User: Which surface of the Caenimonas universal stress protein does this nanobody cover?

Target: MHFDRILVAFDGSPAAELGLREAVRLAQQHRGRLRLIHVMDELAWTNGFETAAAWLDDVQPRMRRAGEALLARGCAAAAAHGVAADSKLVAPTLDRVCEEVAREALAWPADLIVAGCESRTGMDRLLLGNEAEQIARHAPVPVLLVKDTSRHAPLAAFEISHSAKGTAS

Starting nanobody: QVQLVESGGGLVQAGGSLRLSCAASGSISRALNAGWYRQAPGKQRELVAAINRLGIINYADSVKGRFTISRDNAKNTVYLQMNSLKPGDTAVYYCNLLYVYRGSANDYWGQGTQVTVSS

Structure prediction before any mutation:
């Protein structure tokens, strides 16, 4: 298995930053390159009162600029470690984040997806789900899930996710 | 594309209750926001209540504690339960859904339903 083209799901969260770090390490070892993908989350930006005009004129430009800045920082971090990286910013769609990531993994193509996995419990897990687990479930290629466990030893850098059921929900 | 039909309006005495329903012709699960607005004669349309995809709700100050918005994604319906009605609540009530898709944003509005509160 070669890690020449690594797709990194990147939302700027602490877990995603750890995921990026591990993706950079793998790309260094295998002389690979990265693509960072960010799917914009309209729910994080709405106040519940916007008209379509207010959304298009104010919220959407701010959301786009934030996503562009986020991806630029991630690509710069990879470049600082000698790893070639580019990015893709995805506008909100009817499809889920995992479907957009899977689509990009096929189109680019990727031979590995890296995603950060936050530890969530209780109602947050039930209501919001776990994007990283859904990415692994729907992925057309191997997935490395990197957990943010600040009080635990880091996950092994080469832990390969299962493409089948078996991840924590 | 999405058509909205409000129902449940009518004449009611002050202190009474009404439940408005907004039936959508398509899925509401992907609507970013759902809301109820009202417009009294000679006044501008004002927000009454809104609920987003995560279930976060916002009410106008004038209706807090008396009105309750909810959405049922399985039935593609948005509800407004109106309790302790006052003559000042008399207006045409409109349902609104906001969808965001691939850089576009679209508001859909119903035709409105009349609510009249007599003293």
């Amino acid at each position: 298995m070669h890690f020449d083209r690594i797709l990194v799901a990147f939302d700027g969260s602490p877990a995603a930053e750890l995921g990026l770090r591990e993706a950079v390490r793998l790309a260094q070892q295998h002389r690979g390159r990265l693509r960072l993908i960010h799917v914009m989350d309209e729910l994080a930006w709405t106040n519940g009162f916007e008209t379509a005009a207010a959304w298009l004129d104010d919220v959407q430009p701010r959301m786009r600029r934030a996503g562009e800045a986020l991806l630029a920082r991630g690509c710069a971090a990879a470049a600082a470690h000698g790893v070639a990286a580019d990015s893709k910013l995805v506008a909100p769609t009817l499809d889920r984040v995992c479907e957009e990531v899977a689509r990009e993994a096929l189109a680019w193509p990727a031979d590995l997806i890296v995603a950060g996995c936050e530890s969530r419990t209780g109602m947050d897990r039930l209501l919001l789900g776990n994007e990283a687990e859904q990415i692994a479930r729907h992925a057309p290629v191997p997935v490395l899930l990197v957990k943010d466990t600040s009080r635990h030893a880091p996950l092994a850098a080469f832990e390969i996710s299962h493409s089948a059921k078996g991840t924590a929900s | 594309q999405v058509q909205l039909v409000e129902s449940g309006g009518g004449l009611v005495q002050a202190g009474g209750s009404l439940r408005l329903s907004c039936a959508a012709s398509g899925s509401i699960s992907r609507a970013l926001n759902a809301g109820w607005y009202r417009q009294a004669p000679g006044k501008q349309r004002e927000l009454v209540a809104a609920i987003n995809r995560l279930g976060i709700i916002n009410y106008a100050d004038s209706v807090k504690g008396r009105f309750t918005i909810s959405r049922d994604n399985a039935k593609n319906t948005v509800y407004l339960q109106m309790n302790s009605l006052k003559p000042g609540d008399t207006a045409v009530y409109y349902c609104n859904l906001l969808y965001v898709y691939r850089g576009s944003a679209n508001d859909y509005w119903g035709q409105g339903t009349q609510v009249t509160v007599s003293s």

Model: It covers two helical stretches and the loop between them, from target E42 to R64, plus a second loop from A91 to L94. All structures and binding effects here come from computed models, not measurements. Numbering runs sequentially along each chain, without an antibody scheme, and the parent means the best design so far.

User: Binder L54, in CDR2, rests against target L43. How does the L54->S design bind compared with the start?

Model: It is predicted to bind more tightly and becomes the parent. Serine still touches target L43, while binder Y37 gains a hydrogen bond to the target F49 backbone and binder R102 a salt bridge with target E100. Leucine's hydrophobic bulk seems unnecessary here.

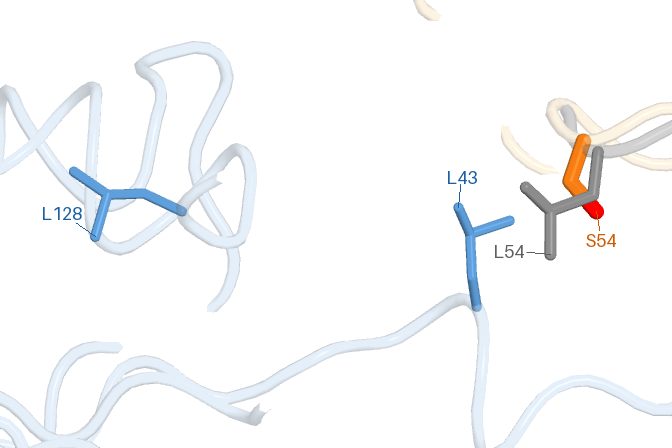
L54->S near target L43 and L128, with the old side chain gray, the new one orange and target residues blue. Throughout, dashed lines are the polar contacts of just the one model drawn; the text counts only contacts that most of the models share.

User: Binder L32 nestles among target E42, L43, T46 and W55, N33 hydrogen-bonds to target T46 and E50, and A50 meets target F49. Does L32->V + N33->R + A50->G gain or lose affinity?

Model: It loses a great deal of predicted affinity, and no reliable pose emerges. Shrinking two packing residues while enlarging a hydrogen-bonding one may spoil the fit, though their effects cannot be separated.

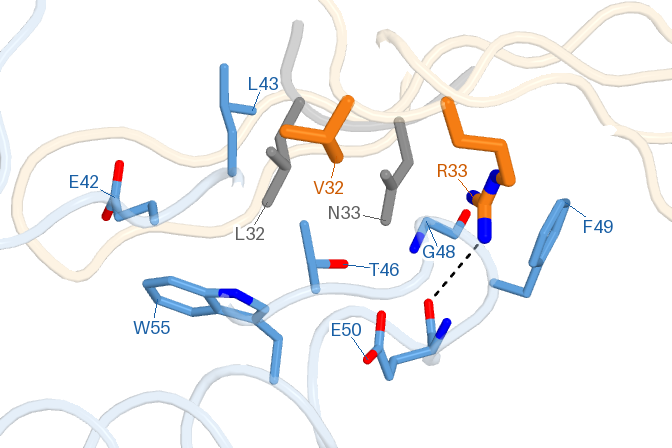
N33->R and L32->V with target E42, L43, T46, E50 and W55.

User: Binder Y101 lies against target T93 and L94, while N52 grazes target L43 and T46, and N106 target A52. What happens with N52->T + Y101->L + N106->D?

Model: Predicted binding improves, so all three carry forward. Leucine keeps tyrosine's partners, suggesting that the ring is dispensable, and binder T52 and D106 remain peripheral. Binder N58 gains a hydrogen bond to the target N47 backbone as Y37 loses its own. These contacts single out no cause.

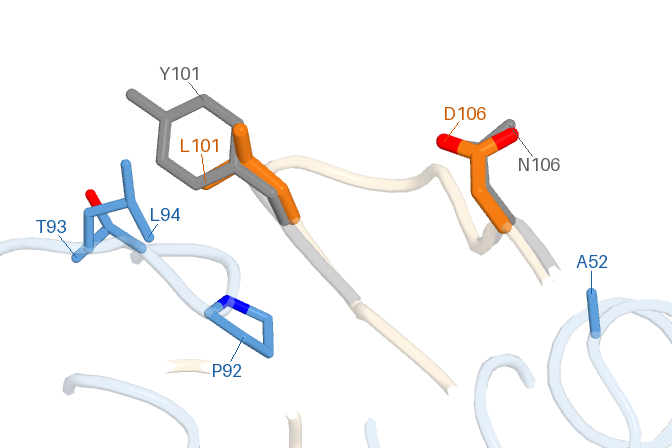
Y101->L and N106->D with target A52, P92, T93 and L94.

User: Binder R30 hydrogen-bonds to the target L94 backbone, R102 to target P92 and T93, and the G103 backbone to target Q60. If the parent acquires R30->D + R102->A + G103->T, which way does binding move?

Model: Upward, by prediction, making this the parent. Binder D30 still touches target L94, A102 keeps the backbone bond to target P92, and T103 skims target L56, Q60 and R64. The other hydrogen bonds you name disappear, so contacts do not explain the gain. Shedding positive charge might contribute.

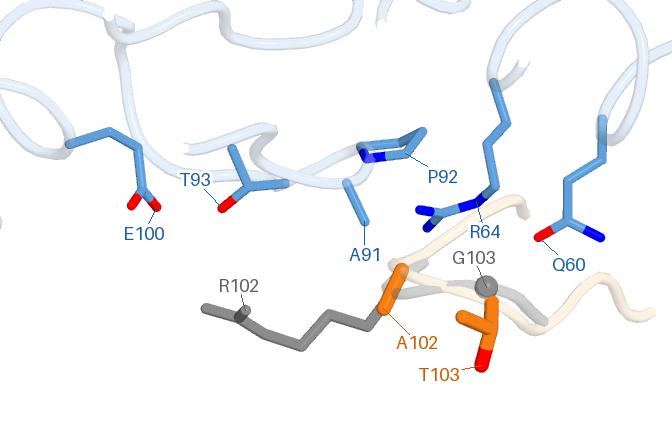
R102->A and G103->T with target Q60, R64, P92, T93 and E100.

User: Binder N33 bonds to target T46 and E50, and D107 to the target A52 backbone. Indicate the direction of any change with N33->Y + D107->E.

Model: Sharply downward: modelled binding deteriorates, with no dependable pose. Both original side chains are short and polar, so a bulky ring or a longer acid may miss their hydrogen-bond geometry.

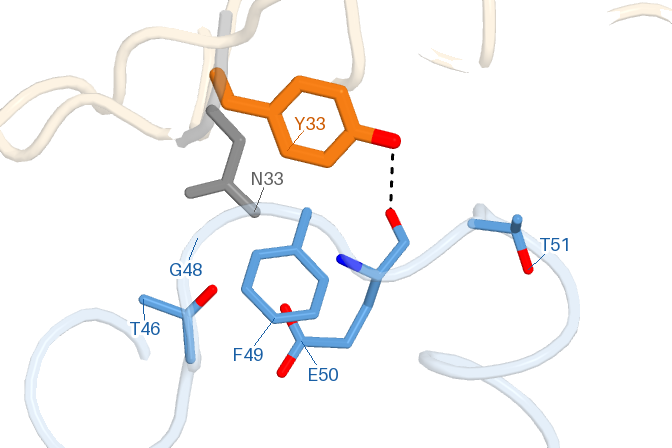
N33->Y with target T46, G48, F49, E50 and T51.

User: Binder D30 touches target L94, and S54 target L43. Which direction does affinity move with D30->M + S54->T?

Model: Downward in the predictions, so the parent stays. Both replacements keep the same partners, leaving the loss unexplained. A neighbouring target leucine apparently does not guarantee a reward for added hydrophobicity.

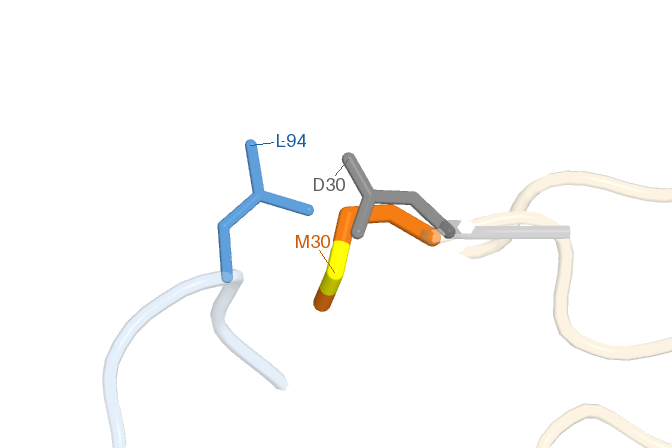
D30->M beside target L94.

User: Binder N58 bonds to the target N47 backbone and leans on F49, while T103 skims target L56, Q60 and R64. How does N58->D + T103->F compare with the parent?

Model: It is predicted to bind much more weakly. Binder D58 loses the backbone bond, plausibly because aspartate lacks asparagine's donor group. F103 presses against target M40, Q60, R64 and A91, and the pose shifts, taking binder L32 off target E42 and L43. The ring may be levering the nanobody aside.

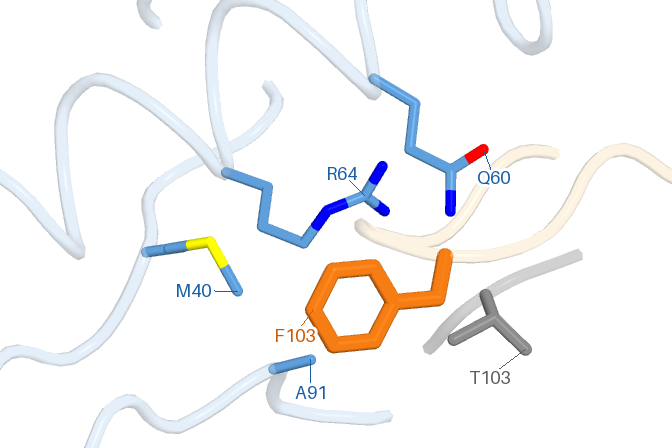
T103->F with target M40, Q60, R64 and A91.

User: Binder L101 contacts target T93, S104 brushes target L56 and Q60, and A105 sits against target A52, W55 and L56. Is affinity lost or gained with L101->F + S104->D + A105->S?

Model: Much of the computed affinity is lost. Binder F101 leaves target T93, V100 leaves target P92, and D104 stays marginal. S105 bonds to the target A52 backbone but gives up L56. The new hydrogen bond seemingly cannot repay the lost CDR3 packing.

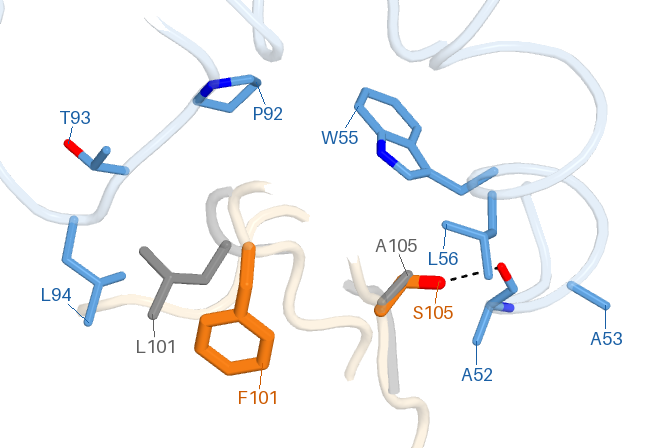
A105->S and L101->F with target A52, W55, L56, P92 and T93.

User: Binder L98 lies on target E50 and A52, while Y59 just reaches target F49, and D106 target A52. What happens with Y59->E + L98->D + D106->E?

Model: Binding is expected to deteriorate severely. The nanobody adopts a different pose, where D98 forms a salt bridge with target R64 and neither new glutamate holds a steady contact. In the parent's pose, an acid replacing leucine would probably be repelled by target E50.

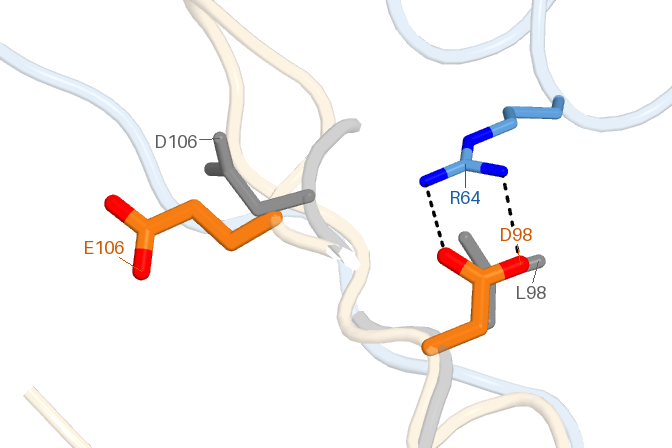
L98->D and D106->E with target R64, the old binder laid onto the new pose.

User: Binder A102 makes a backbone-to-backbone hydrogen bond with target P92. Supposing the parent takes A102->R, where does binding go?

Model: Probably nowhere: the prediction is about level, and alanine stays. Arginine keeps that bond and adds contact with target A91. This position appears to work mainly through its backbone, which suggests that R102->A alone does not account for the earlier gain.

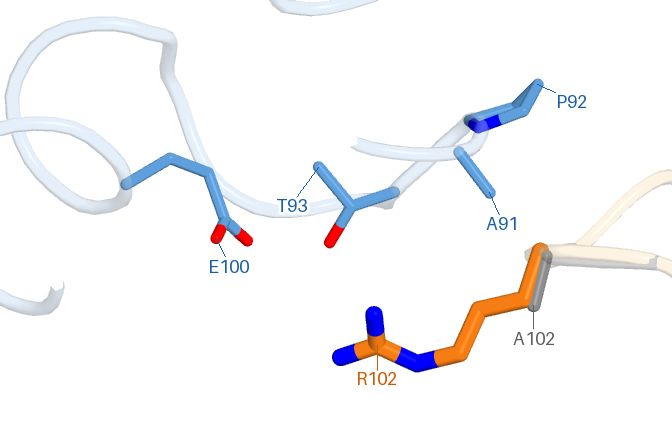
A102->R with target A91, P92, T93 and E100.

User: Binder D30 meets target L94, N33 bonds to target T46 and E50, and D107 to the target A52 backbone. What direction does binding take with D30->V + N33->S + D107->I?

Model: Steeply downward in the model, which finds no convincing pose. Isoleucine's side chain cannot hydrogen-bond, and serine may be too short to replace asparagine, so two polar anchors could be failing together.

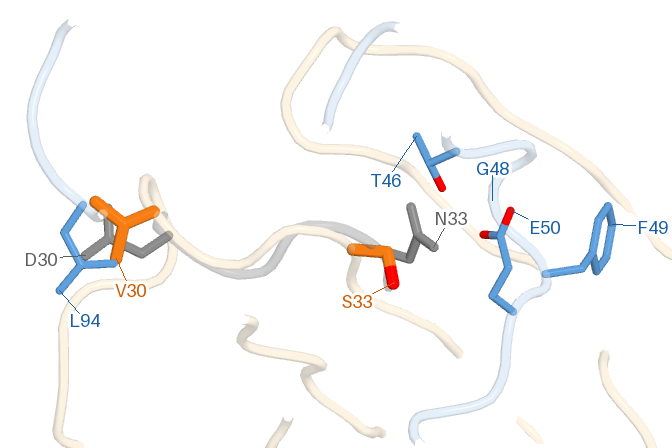
N33->S and D30->V with target T46, G48, E50 and L94.

User: Besides its hydrogen bonds, binder N33 touches target G48. T52 grazes target T46 and G48, and Y59 target F49. Where does affinity move with N33->V + T52->E + Y59->V?

Model: Predicted affinity falls. Binder V33 keeps target G48 but loses the hydrogen bonds, E52 settles against target T46 and G48, and V59 has no lasting contact. Binder A50 also leaves target G48 and F49, and V100 leaves target P92. The glutamate's packing probably fails to offset these losses.

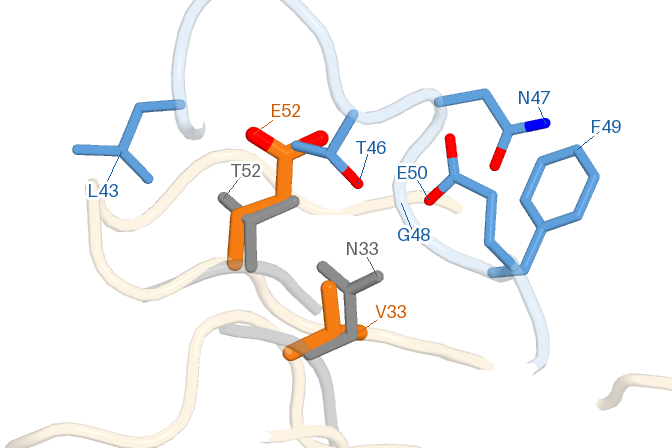
N33->V and T52->E with target T46, N47, G48, F49 and E50.

User: Binder L32 sits among target E42, L43, T46 and W55, A50 against target G48 and F49, and L98 against target E50 and A52. How does L32->V + A50->L + L98->I bind?

Model: Far more weakly than the parent, by prediction, and without a trustworthy pose. All three remain hydrophobic, so shape is the likely problem: valine shortens the reach, leucine needs more room than alanine, and isoleucine branches nearer the backbone.

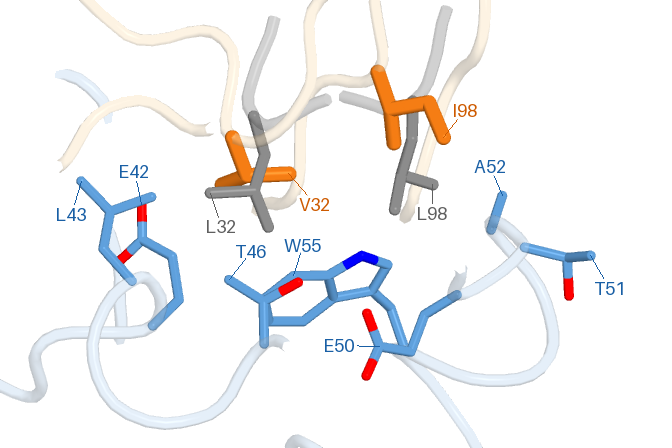
L32->V and L98->I with target E42, L43, T46, E50, A52 and W55.

User: Binder T52 lightly meets target T46 and G48, A102 bonds to target P92, and A105 faces target A52, W55 and L56. Does T52->L + A102->W + A105->W gain or lose affinity?

Model: It loses heavily in the predictions, and its placement is uncertain. Position 102 accepts a long arginine, so crowding by tryptophan at 105, close against the target helix, is a plausible but unisolated cause.

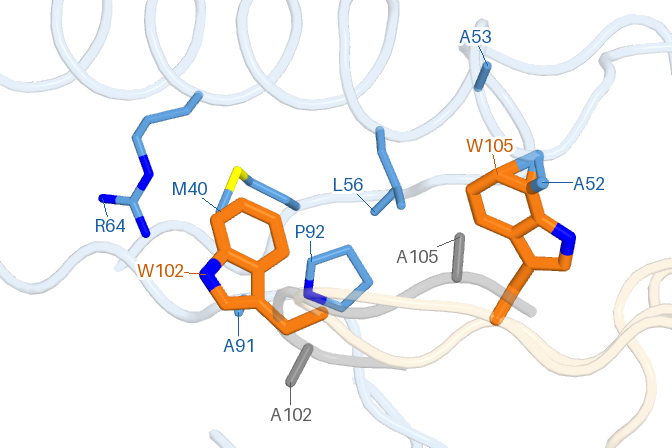
A105->W and A102->W with target M40, A52, L56, R64 and P92.

User: Binder N58 bonds to target N47, L98 covers target E50 and A52, and T103 skims target L56, Q60 and R64. What follows from N58->H + L98->I + T103->Y?

Model: Computed binding deteriorates greatly. Binder H58 loses the hydrogen bond, I98 moves to target T51, and Y103 lies against target Q60 and A91. The pose shifts as in the F103 design, stripping contacts from binder D30 and L32. Both designs replace N58 and put a ring at 103, so either change could be responsible.

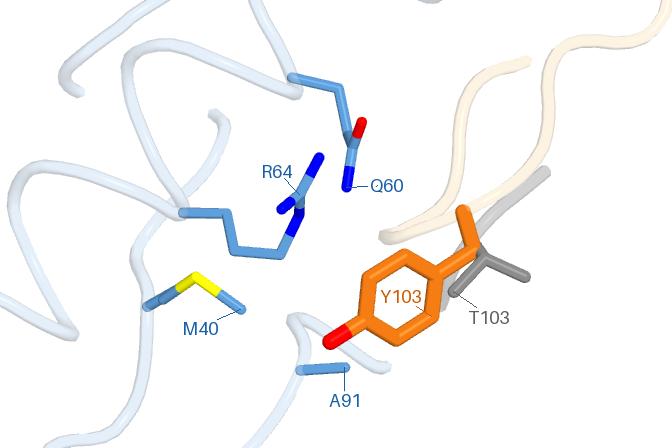
T103->Y with target M40, Q60, R64 and A91.

User: Binder A50 rests on target G48 and F49, and D106 grazes target A52. If the parent acquires A50->E + D106->E, how does binding move?

Model: Far downward, the model suggests, with no settled pose. Glutamate at binder position 50 would probably force bulk and charge against the target loop, although the substitution at 106 may also contribute.

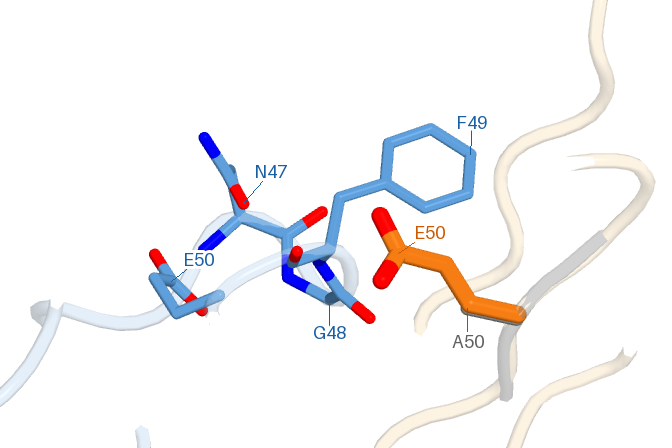
A50->E with target N47, G48, F49 and E50, the variant laid onto the parent's pose.

User: Binder T103 and S104 both brush target L56 and Q60, and T103 also just reaches target R64. Indicate any change with T103->D + S104->E.

Model: Upward: predicted binding improves, and both substitutions are kept. Binder D103 hydrogen-bonds to target Q60 and forms a salt bridge with R64, while E104 only grazes target L56. A short acid matching this polar, positively charged patch is the likeliest explanation, though neither substitution is tested alone.

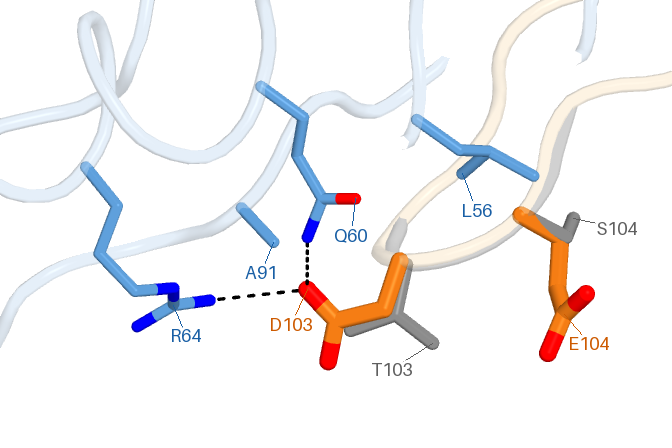
T103->D and S104->E with target L56, Q60, R64 and A91.

User: Which design is best overall?

Model: The one carrying R30->D + N52->T + L54->S + Y101->L + R102->A + G103->D + S104->E + N106->D. It is predicted to bind far better than the start, with a confidently modelled interface.

Its sequence: QVQLVESGGGLVQAGGSLRLSCAASGSISDALNAGWYRQAPGKQRELVAAITRSGIINYADSVKGRFTISRDNAKNTVYLQMNSLKPGDTAVYYCNLLYVLADEADDYWGQGTQVTVSS

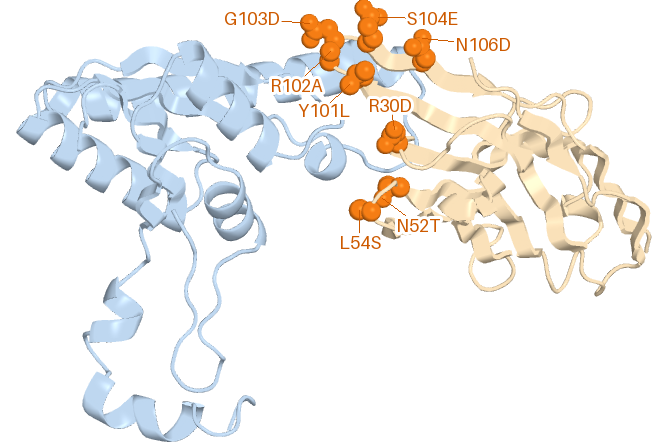
The whole final complex, with the target pale blue, the binder pale orange and side chains that differ from the start as orange spheres.

User: What does this target want from a binder?

Model: The predictions favor a close fit around the target's T46 to T51 loop. Binder L47 and a small A50 pack against target F49, while N33, Y37 and N58 supply hydrogen bonds. On the flanking helices, they favor leucines at binder 32 and 98, valine at 100 and a compact alanine at 105. Binder R53 pairs with target E42, D107 bonds to the target A52 backbone, and a short acid at 103 engages target Q60 and R64. Binder 102 holds target P92 through its backbone, with either alanine or arginine.

They disfavor designs that replace binder N33, N58 or D107, reshape L32 or L98, resize A50, enlarge A105 or put an aromatic ring at 103. Those warnings all come from combined substitutions, so each marks a risk without proving an individual effect.